Nanobody variants against the protein Q9C0Y8

The site on the target, UniProt Q9C0Y8, poses a mixed chemical problem. Its helices and loops place phenylalanines and alanines beside amides and charged groups, mostly acidic, so a binder must cover nonpolar surface without leaving polar groups buried and unpaired.

Target sequence: MSASHPGILHEYTERLVAFELVGKSNVTLTSNVTRSLLLFVGGLGDGLLTVPYVQELVNPLDEIGWSIVQVQTQSSYIGWGTGSLKRDDEDLHKAVDYFLHIGGADFSTRKIVLMGHSTGSQNVLYYLTQSILPNYLIAGIAQAPVSDREAAYQFNGKEKTKELVDWVKAEYLDKGLGNDVLPRSKVENFFGEVPTSANRCIDLTDVRGNDDFFSSDLSADDFAKTFGNLKEISGSTAHSQLILLMSERDEFVSPSTDKAQLLNRFRESIRPTTSNSSLSGIIPGATHNVGPKSSPEALKWLINQLITALRSFIDQ

Starting nanobody: EVQLVESGGGLVQPGGSLRLSCAASGFTFSDYYMAWYRQAPGKGRELVARIILNGETLYADSVKGRFTISRDNAKNTLYLQMNSLRPEDTAVYYCARGVFKKRRASEYDYWGQGTLVTVSS

Co-folded model of the target and the binder:
Amino acid sequence: MSASHPGILHEYTERLVAFELVGKSNVTLTSNVTRSLLLFVGGLGDGLLTVPYVQELVNPLDEIGWSIVQVQTQSSYIGWGTGSLKRDDEDLHKAVDYFLHIGGADFSTRKIVLMGHSTGSQNVLYYLTQSILPNYLIAGIAQAPVSDREAAYQFNGKEKTKELVDWVKAEYLDKGLGNDVLPRSKVENFFGEVPTSANRCIDLTDVRGNDDFFSSDLSADDFAKTFGNLKEISGSTAHSQLILLMSERDEFVSPSTDKAQLLNRFRESIRPTTSNSSLSGIIPGATHNVGPKSSPEALKWLINQLITALRSFIDQ
Amino acid sequence: EVQLVESGGGLVQPGGSLRLSCAASGFTFSDYYMAWYRQAPGKGRELVARIILNGETLYADSVKGRFTISRDNAKNTLYLQMNSLRPEDTAVYYCARGVFKKRRASEYDYWGQGTLVTVSS
């Protein structure tokens, strides 16, 4: 659907932007009132307005004093193929730093929630586990925390995925060529036309690759290194909350996967335990990106869950 | 050059059966998941069935129990067995080659020319 979307385009660092959508109040993060933000990171191939529910969040969040801000990183659109979670994390830290320092006189009580869709969920978990968190980054929300490796096994076969990984290691990584782009003819069934480095391929498709946070065959020890390792908020006695929102009809998750059981395994691994949000759940009737093929109640459920969470953060 | 060539369409009475074939060439067929789509007059393309490399299949609700997708990797051929055909199954049927990489754009990068199926009394 075509439409005009009023907003502010923020250049949060050289050549990287974040788009703050403006709701009915016309209040923004640059206004002279307290206003908090949901900083949104899409998945592989995403950019501005590519995740269909983002624009539906604008007015509900506006009503409670929150802006939704879509971040573009160096990995947005086709840029992900030569990127990494580490590079994304560096971009996201610059975005968070920017938003902590803009606005009128009373923005010092601003709250920040980092939300990710799909591989943006890996960005969220990575961000929360790498270093002491910026002041006022109070929660992360992971929508559709899906294993890219298990999706590759599902769509392209486990043995063929393993063969790709072995070939990339032998022909590229073992030769110090991890940053080289793989020949398209060898990888197009996995990555299509997107230029993809050897390192990025391994991150996404190897067992315990750098993106491999959500695979159901990982052990409790594996989850302890990620979910079990949320960092402190600088200048606070609290830790960020982690909210996990799976899509009930996610087409990138095998029908044989027990989503409730997998979600419970993630949640039981969260440390500190006070970061384990009771608002985590399974979005009823939702496709991967909560798109038009979702049942009608999926979007309403998502909005209600987010509003409940964001209101609770204001009361803290 | 990637080619997908459908065959087996035609005119059939309601309740009848057809078997569609898609001959694939120009790529390693066994490396790609495949699908059948259809487009009725005046409508968009819709997924009919998909088969992915772990063997799992997905069917549109409107065809479940009546249609069966299968593939023969030795013959580089995708099949759609269509039973208990209904007038609303009338459409051009397309074979499509799947790529995993994207969740936003088309999951299918090459399409056949289509084969017409007409179900009429």

All structures and binding effects described here are predicted by computation, and none is measured experimentally. Numbering is sequential along each chain and follows no antibody scheme. Each design mutates the parent, the best nanobody up to that point, and is compared with it.

Design 1. N54H makes predicted binding much weaker. In the parent, Asn54 of CDR2 rests against target Gln154, and their backbones share a hydrogen bond. The mutant cannot be placed reliably on the target, so the cause is uncertain, but an imidazole ring may be too bulky for such a close approach.

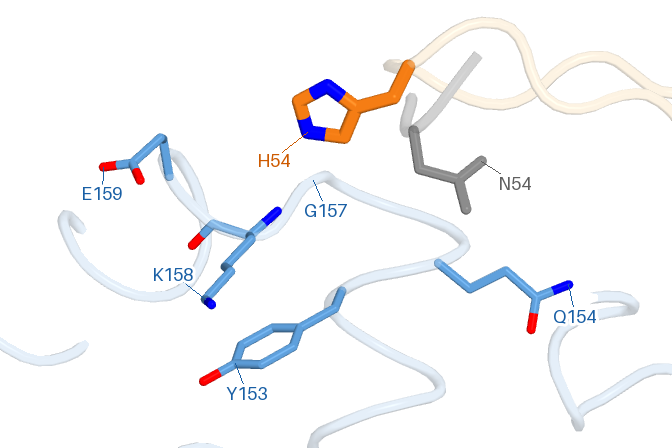
N54H near target Tyr153, Gln154 and Gly157, with the old side chain gray, the new one orange and target residues blue. These views use one predicted model apiece and draw its polar contacts as dashes; a bond that most other predictions lack is treated as absent in the text.

Design 2. With V99Y, predicted binding is much weaker. Val99 in CDR3 only grazes target Glu188 and Asn189, and the tyrosine variant has no dependable binding mode. A large ring here may disturb the loop that presents the binder's neighbouring Phe100.

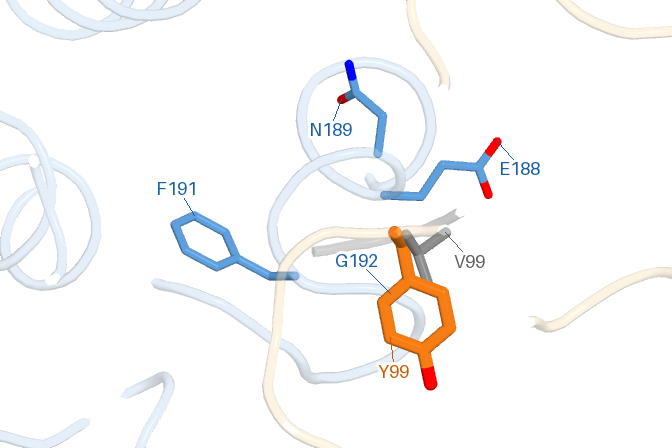
V99Y beside target Glu188, Asn189, Phe191 and Gly192.

Design 3. Y32H also gives much weaker predicted binding. Tyr32 in CDR1 lies against target Asn189, whereas the histidine variant yields no trustworthy complex. The smaller, more polar ring probably replaces that packing poorly.

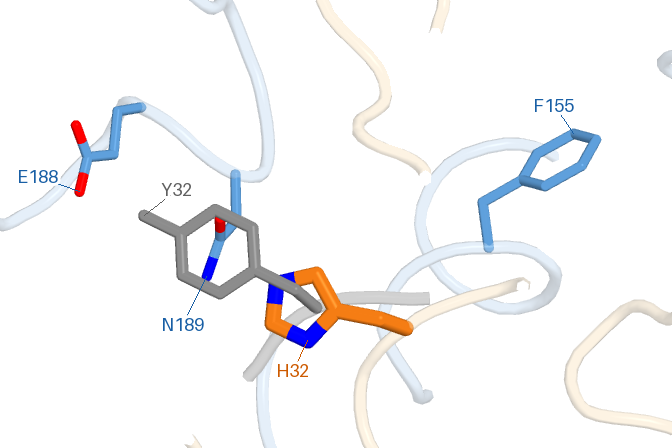
Y32H with target Phe155, Glu188 and Asn189.

Design 4. N54S makes predicted binding slightly stronger. Ser54 keeps the packing and backbone hydrogen bond with target Gln154 and adds another hydrogen bond to that residue. Together with design 1, this suggests that a small polar side chain suits the position. The mutation is carried forward.

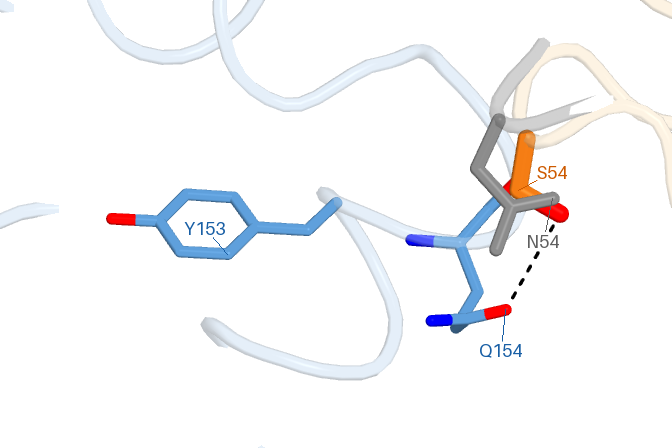
N54S next to target Tyr153 and Gln154.

Design 5. For D31Y+E56Y, predicted binding is much weaker. The parent's Asp31 in CDR1 forms a salt bridge with target Lys160 and a backbone hydrogen bond to target Asn189, while its Glu56 in CDR2 contacts target Pro255. The mutant's placement is unreliable. Tyrosine cannot preserve the salt bridge, a plausible cost, but the effects of the two mutations cannot be separated.

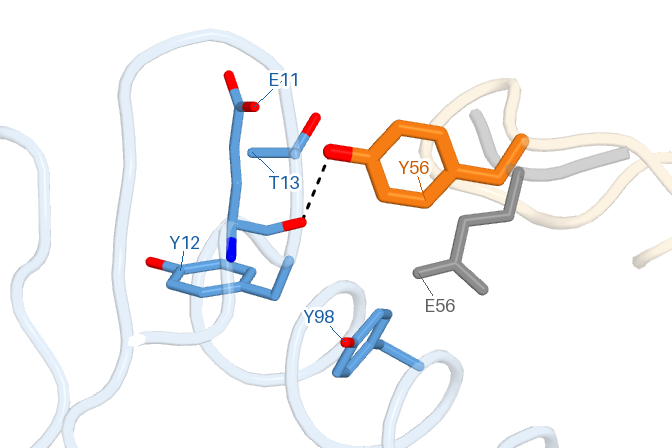
E56Y, with the parent overlaid on the new pose, near target Glu11, Tyr12, Thr13 and Tyr98.

Design 6. F100M+K102Y leaves predicted binding about the same. Phe100 in CDR3 nestles among target Ala151, Ala152, Phe155, Phe190 and Phe252, with a main-chain hydrogen bond to target Asn189. Methionine retains only the contacts with the alanines and Phe155. At binder position 102, lysine hardly reaches the target, but tyrosine lies along target Phe191 to Val194 and hydrogen bonds to Glu193. These gains, with new polar contacts elsewhere, may offset the losses. The parent is retained.

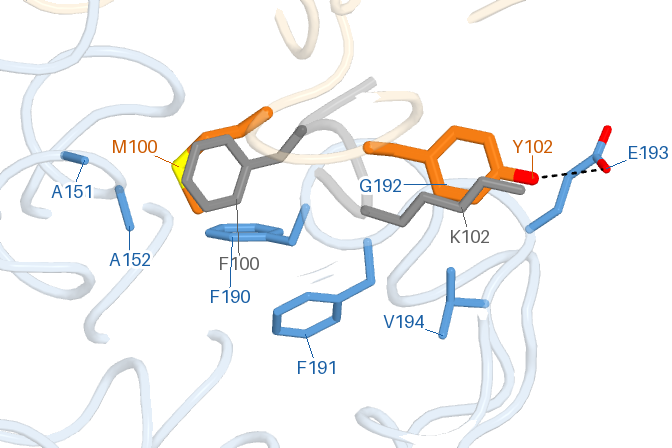
F100M+K102Y with target Ala151, Ala152 and Phe190 to Val194.

Design 7. K102N+A105F gives stronger predicted binding. In the parent's CDR3, Lys102 brushes target Leu44, Gly45 and Glu193, and Ala105 contacts target Phe252. Neither replacement touches the target consistently, although binder Leu53 gains contact with target Lys160. The contacts do not readily explain the improvement, and neither mutation can be credited alone. This design becomes the parent.

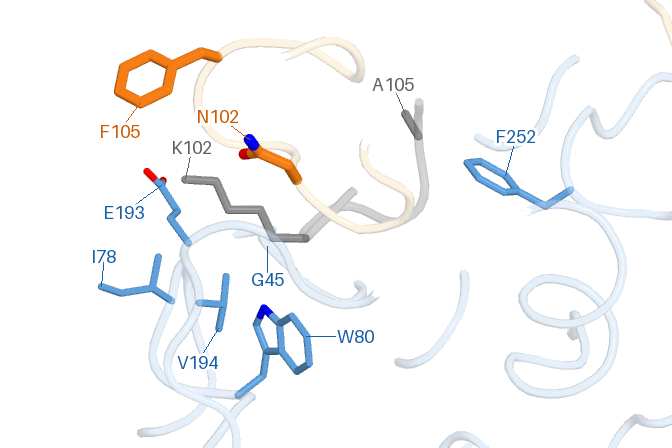
K102N+A105F with target Gly45, Trp80, Glu193 and Phe252.

Design 8. With S54N+E56F, predicted binding is weaker. Restoring Asn54 removes the serine's additional hydrogen bond to target Gln154, while Phe56 leans on target Pro255 as glutamate does. The direction agrees with design 4, but replacing the glutamate with a nonpolar ring may also contribute.

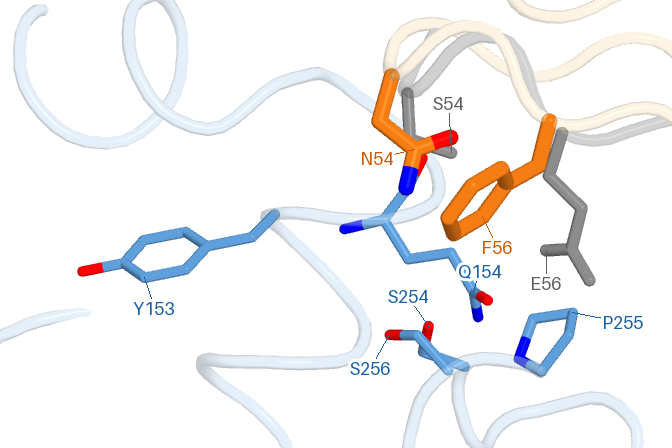
S54N+E56F alongside target Gln154, Ser254, Pro255 and Ser256.

Design 9. Y33I+I52F+R103H makes predicted binding much weaker. Ile33 in CDR1 still meets target Phe155, and Phe52 in CDR2 adds target Pro255 to the existing contacts with Gln154 and Phe155. In CDR3, Arg103 hydrogen bonds to the backbone of target Leu44, whereas His103 engages target Asp148, Ala152, Phe190 and Phe191. The nanobody shifts, losing the contacts of its Asp31 and Tyr32 with target Asn189 and the backbone bond between its Leu53 and target Phe155. Those losses appear to outweigh the new contacts, though no single mutation can be blamed.

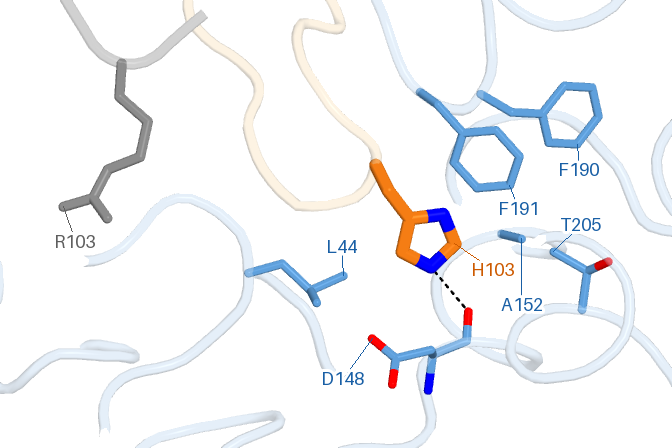
R103H, with the parent overlaid on the new pose, among target Leu44, Asp148, Ala152, Phe190 and Phe191.

Design 10. Y32H+E56F+R103H likewise yields much weaker predicted binding. His32 scarcely reaches target Asn189, against which tyrosine sits. Phe56 extends its contact from target Pro255 to Gln154 and Ser256, and His103 exchanges the arginine's bond to target Leu44 for one to Asp148. The binder moves again, breaking the backbone hydrogen bonds of its Asp31 and Leu53 and the salt bridge from its Arg97 to target Glu188. Y32H is damaging alone in design 3 and could account for much of this result.

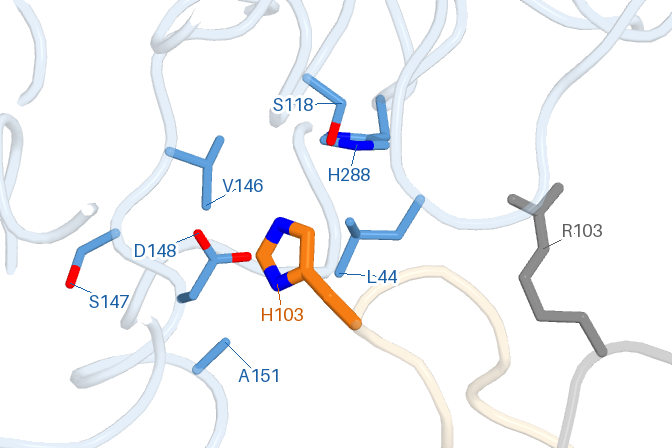
R103H, with the parent overlaid on the new pose, near target Leu44, Val146 and Asp148.

Design 11. For I52L+L58R+K101T, predicted binding is slightly stronger. Leu52 preserves the isoleucine's packing against target Gln154 and Phe155. Arg58 in CDR2 just reaches target Glu251, where leucine makes no lasting contact. Thr101 in CDR3 still touches target Phe191 but gives up the lysine's other interactions with the target: a salt bridge with Asp148, a backbone bond with Phe190, and packing against Leu44 and Trp80. The contacts leave the small gain unexplained. All three mutations pass into the new parent.

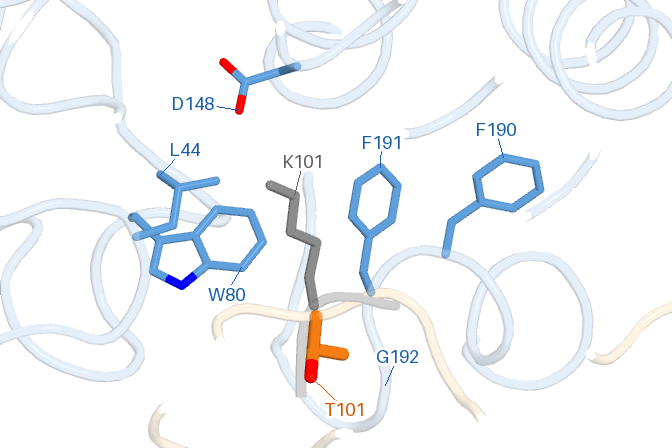
K101T with target Leu44, Trp80, Asp148, Phe190 and Phe191.

Design 12. L52Y+F100L leaves predicted binding essentially unchanged. Tyr52 covers target Gln154 and Phe155 as leucine does. Leu100 keeps most of the phenylalanine's nonpolar partners but loses target Phe190 and the backbone bond to target Asn189. Meanwhile, binder Arg58 gains hydrogen bonds to the backbones of target Asp250 and Val253, which may compensate. Neither mutation is kept.

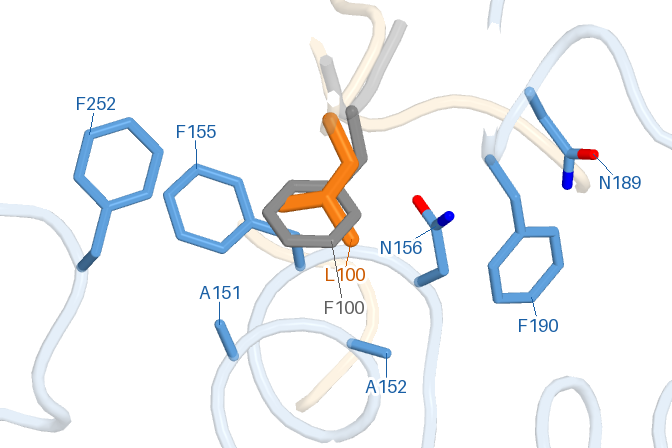
F100L among target Ala151, Ala152, Phe155, Phe190 and Phe252.

Design 13. R58M has no appreciable effect on predicted binding. The parent's Arg58 makes only marginal contact with target Glu251, and methionine finds no stable partner. The position seems peripheral, with little need for a positive charge. The parent stands.

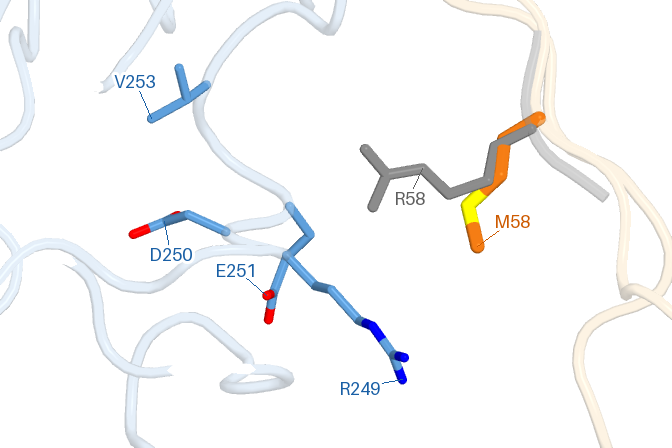
R58M near target Arg249, Asp250, Glu251 and Val253.

Design 14. With L52K+R103Y, predicted binding is much weaker. Lys52 maintains contact with target Gln154 and Phe155 and adds a hydrogen bond to the backbone of target Glu251. Tyr103 replaces the arginine's salt bridge to target Asp46 with extensive contacts, including hydrogen bonds to target Asp148 and His288. Losing that bridge or placing a charge beside target Phe155 could be responsible, but this design does not distinguish them.

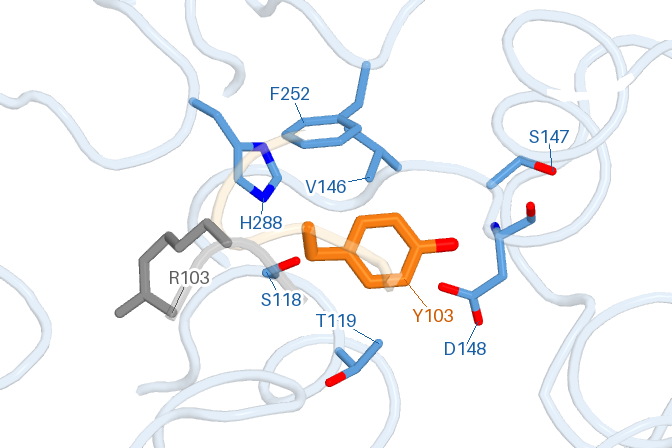
R103Y, with the parent overlaid on the new pose, among target Thr119, Val146, Asp148, Phe252 and His288.

The best of the series is design 11, which carries I52L+N54S+L58R+K101T+K102N+A105F. Its predicted binding is much stronger than that of the starting nanobody, and its interface is modelled with moderate confidence.

Final nanobody: EVQLVESGGGLVQPGGSLRLSCAASGFTFSDYYMAWYRQAPGKGRELVARILLSGETRYADSVKGRFTISRDNAKNTLYLQMNSLRPEDTAVYYCARGVFTNRRFSEYDYWGQGTLVTVSS

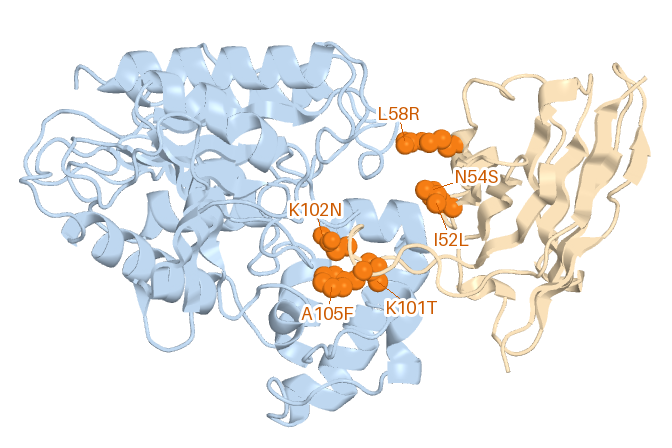
The whole final complex, with the target pale blue, the binder pale orange and side chains that differ from the start as orange spheres.

The predictions favor a binder that surrounds target Phe155 with nonpolar surface, supplied here chiefly by its Tyr33, Leu52, Leu53 and Phe100. Binder position 100 suits a sizeable hydrophobic side chain: phenylalanine makes the fullest contact, while methionine and leucine are tolerated in the combinations examined. Position 52 accommodates isoleucine, leucine or tyrosine. Designs with phenylalanine or lysine there fare poorly, although they also carry other mutations.

Around this core, the models favor a small hydrogen-bonding serine at binder position 54, tyrosine at 32, and intact backbone bonds to target Gln154 and Phe155. The best design also pairs its Asp31, Arg97 and Arg103 with target Lys160, Glu188 and Asp46, respectively, while its position 58 is permissive. The clearest things to avoid are histidine at binder positions 32 or 54 and tyrosine at 99. Replacing binder Glu56 or Arg103 with an aromatic residue also accompanies weaker predicted binding, though neither change is tested alone. Extra contacts are not expected to help when they come at the expense of the CDR1 and CDR2 backbone hydrogen bonds.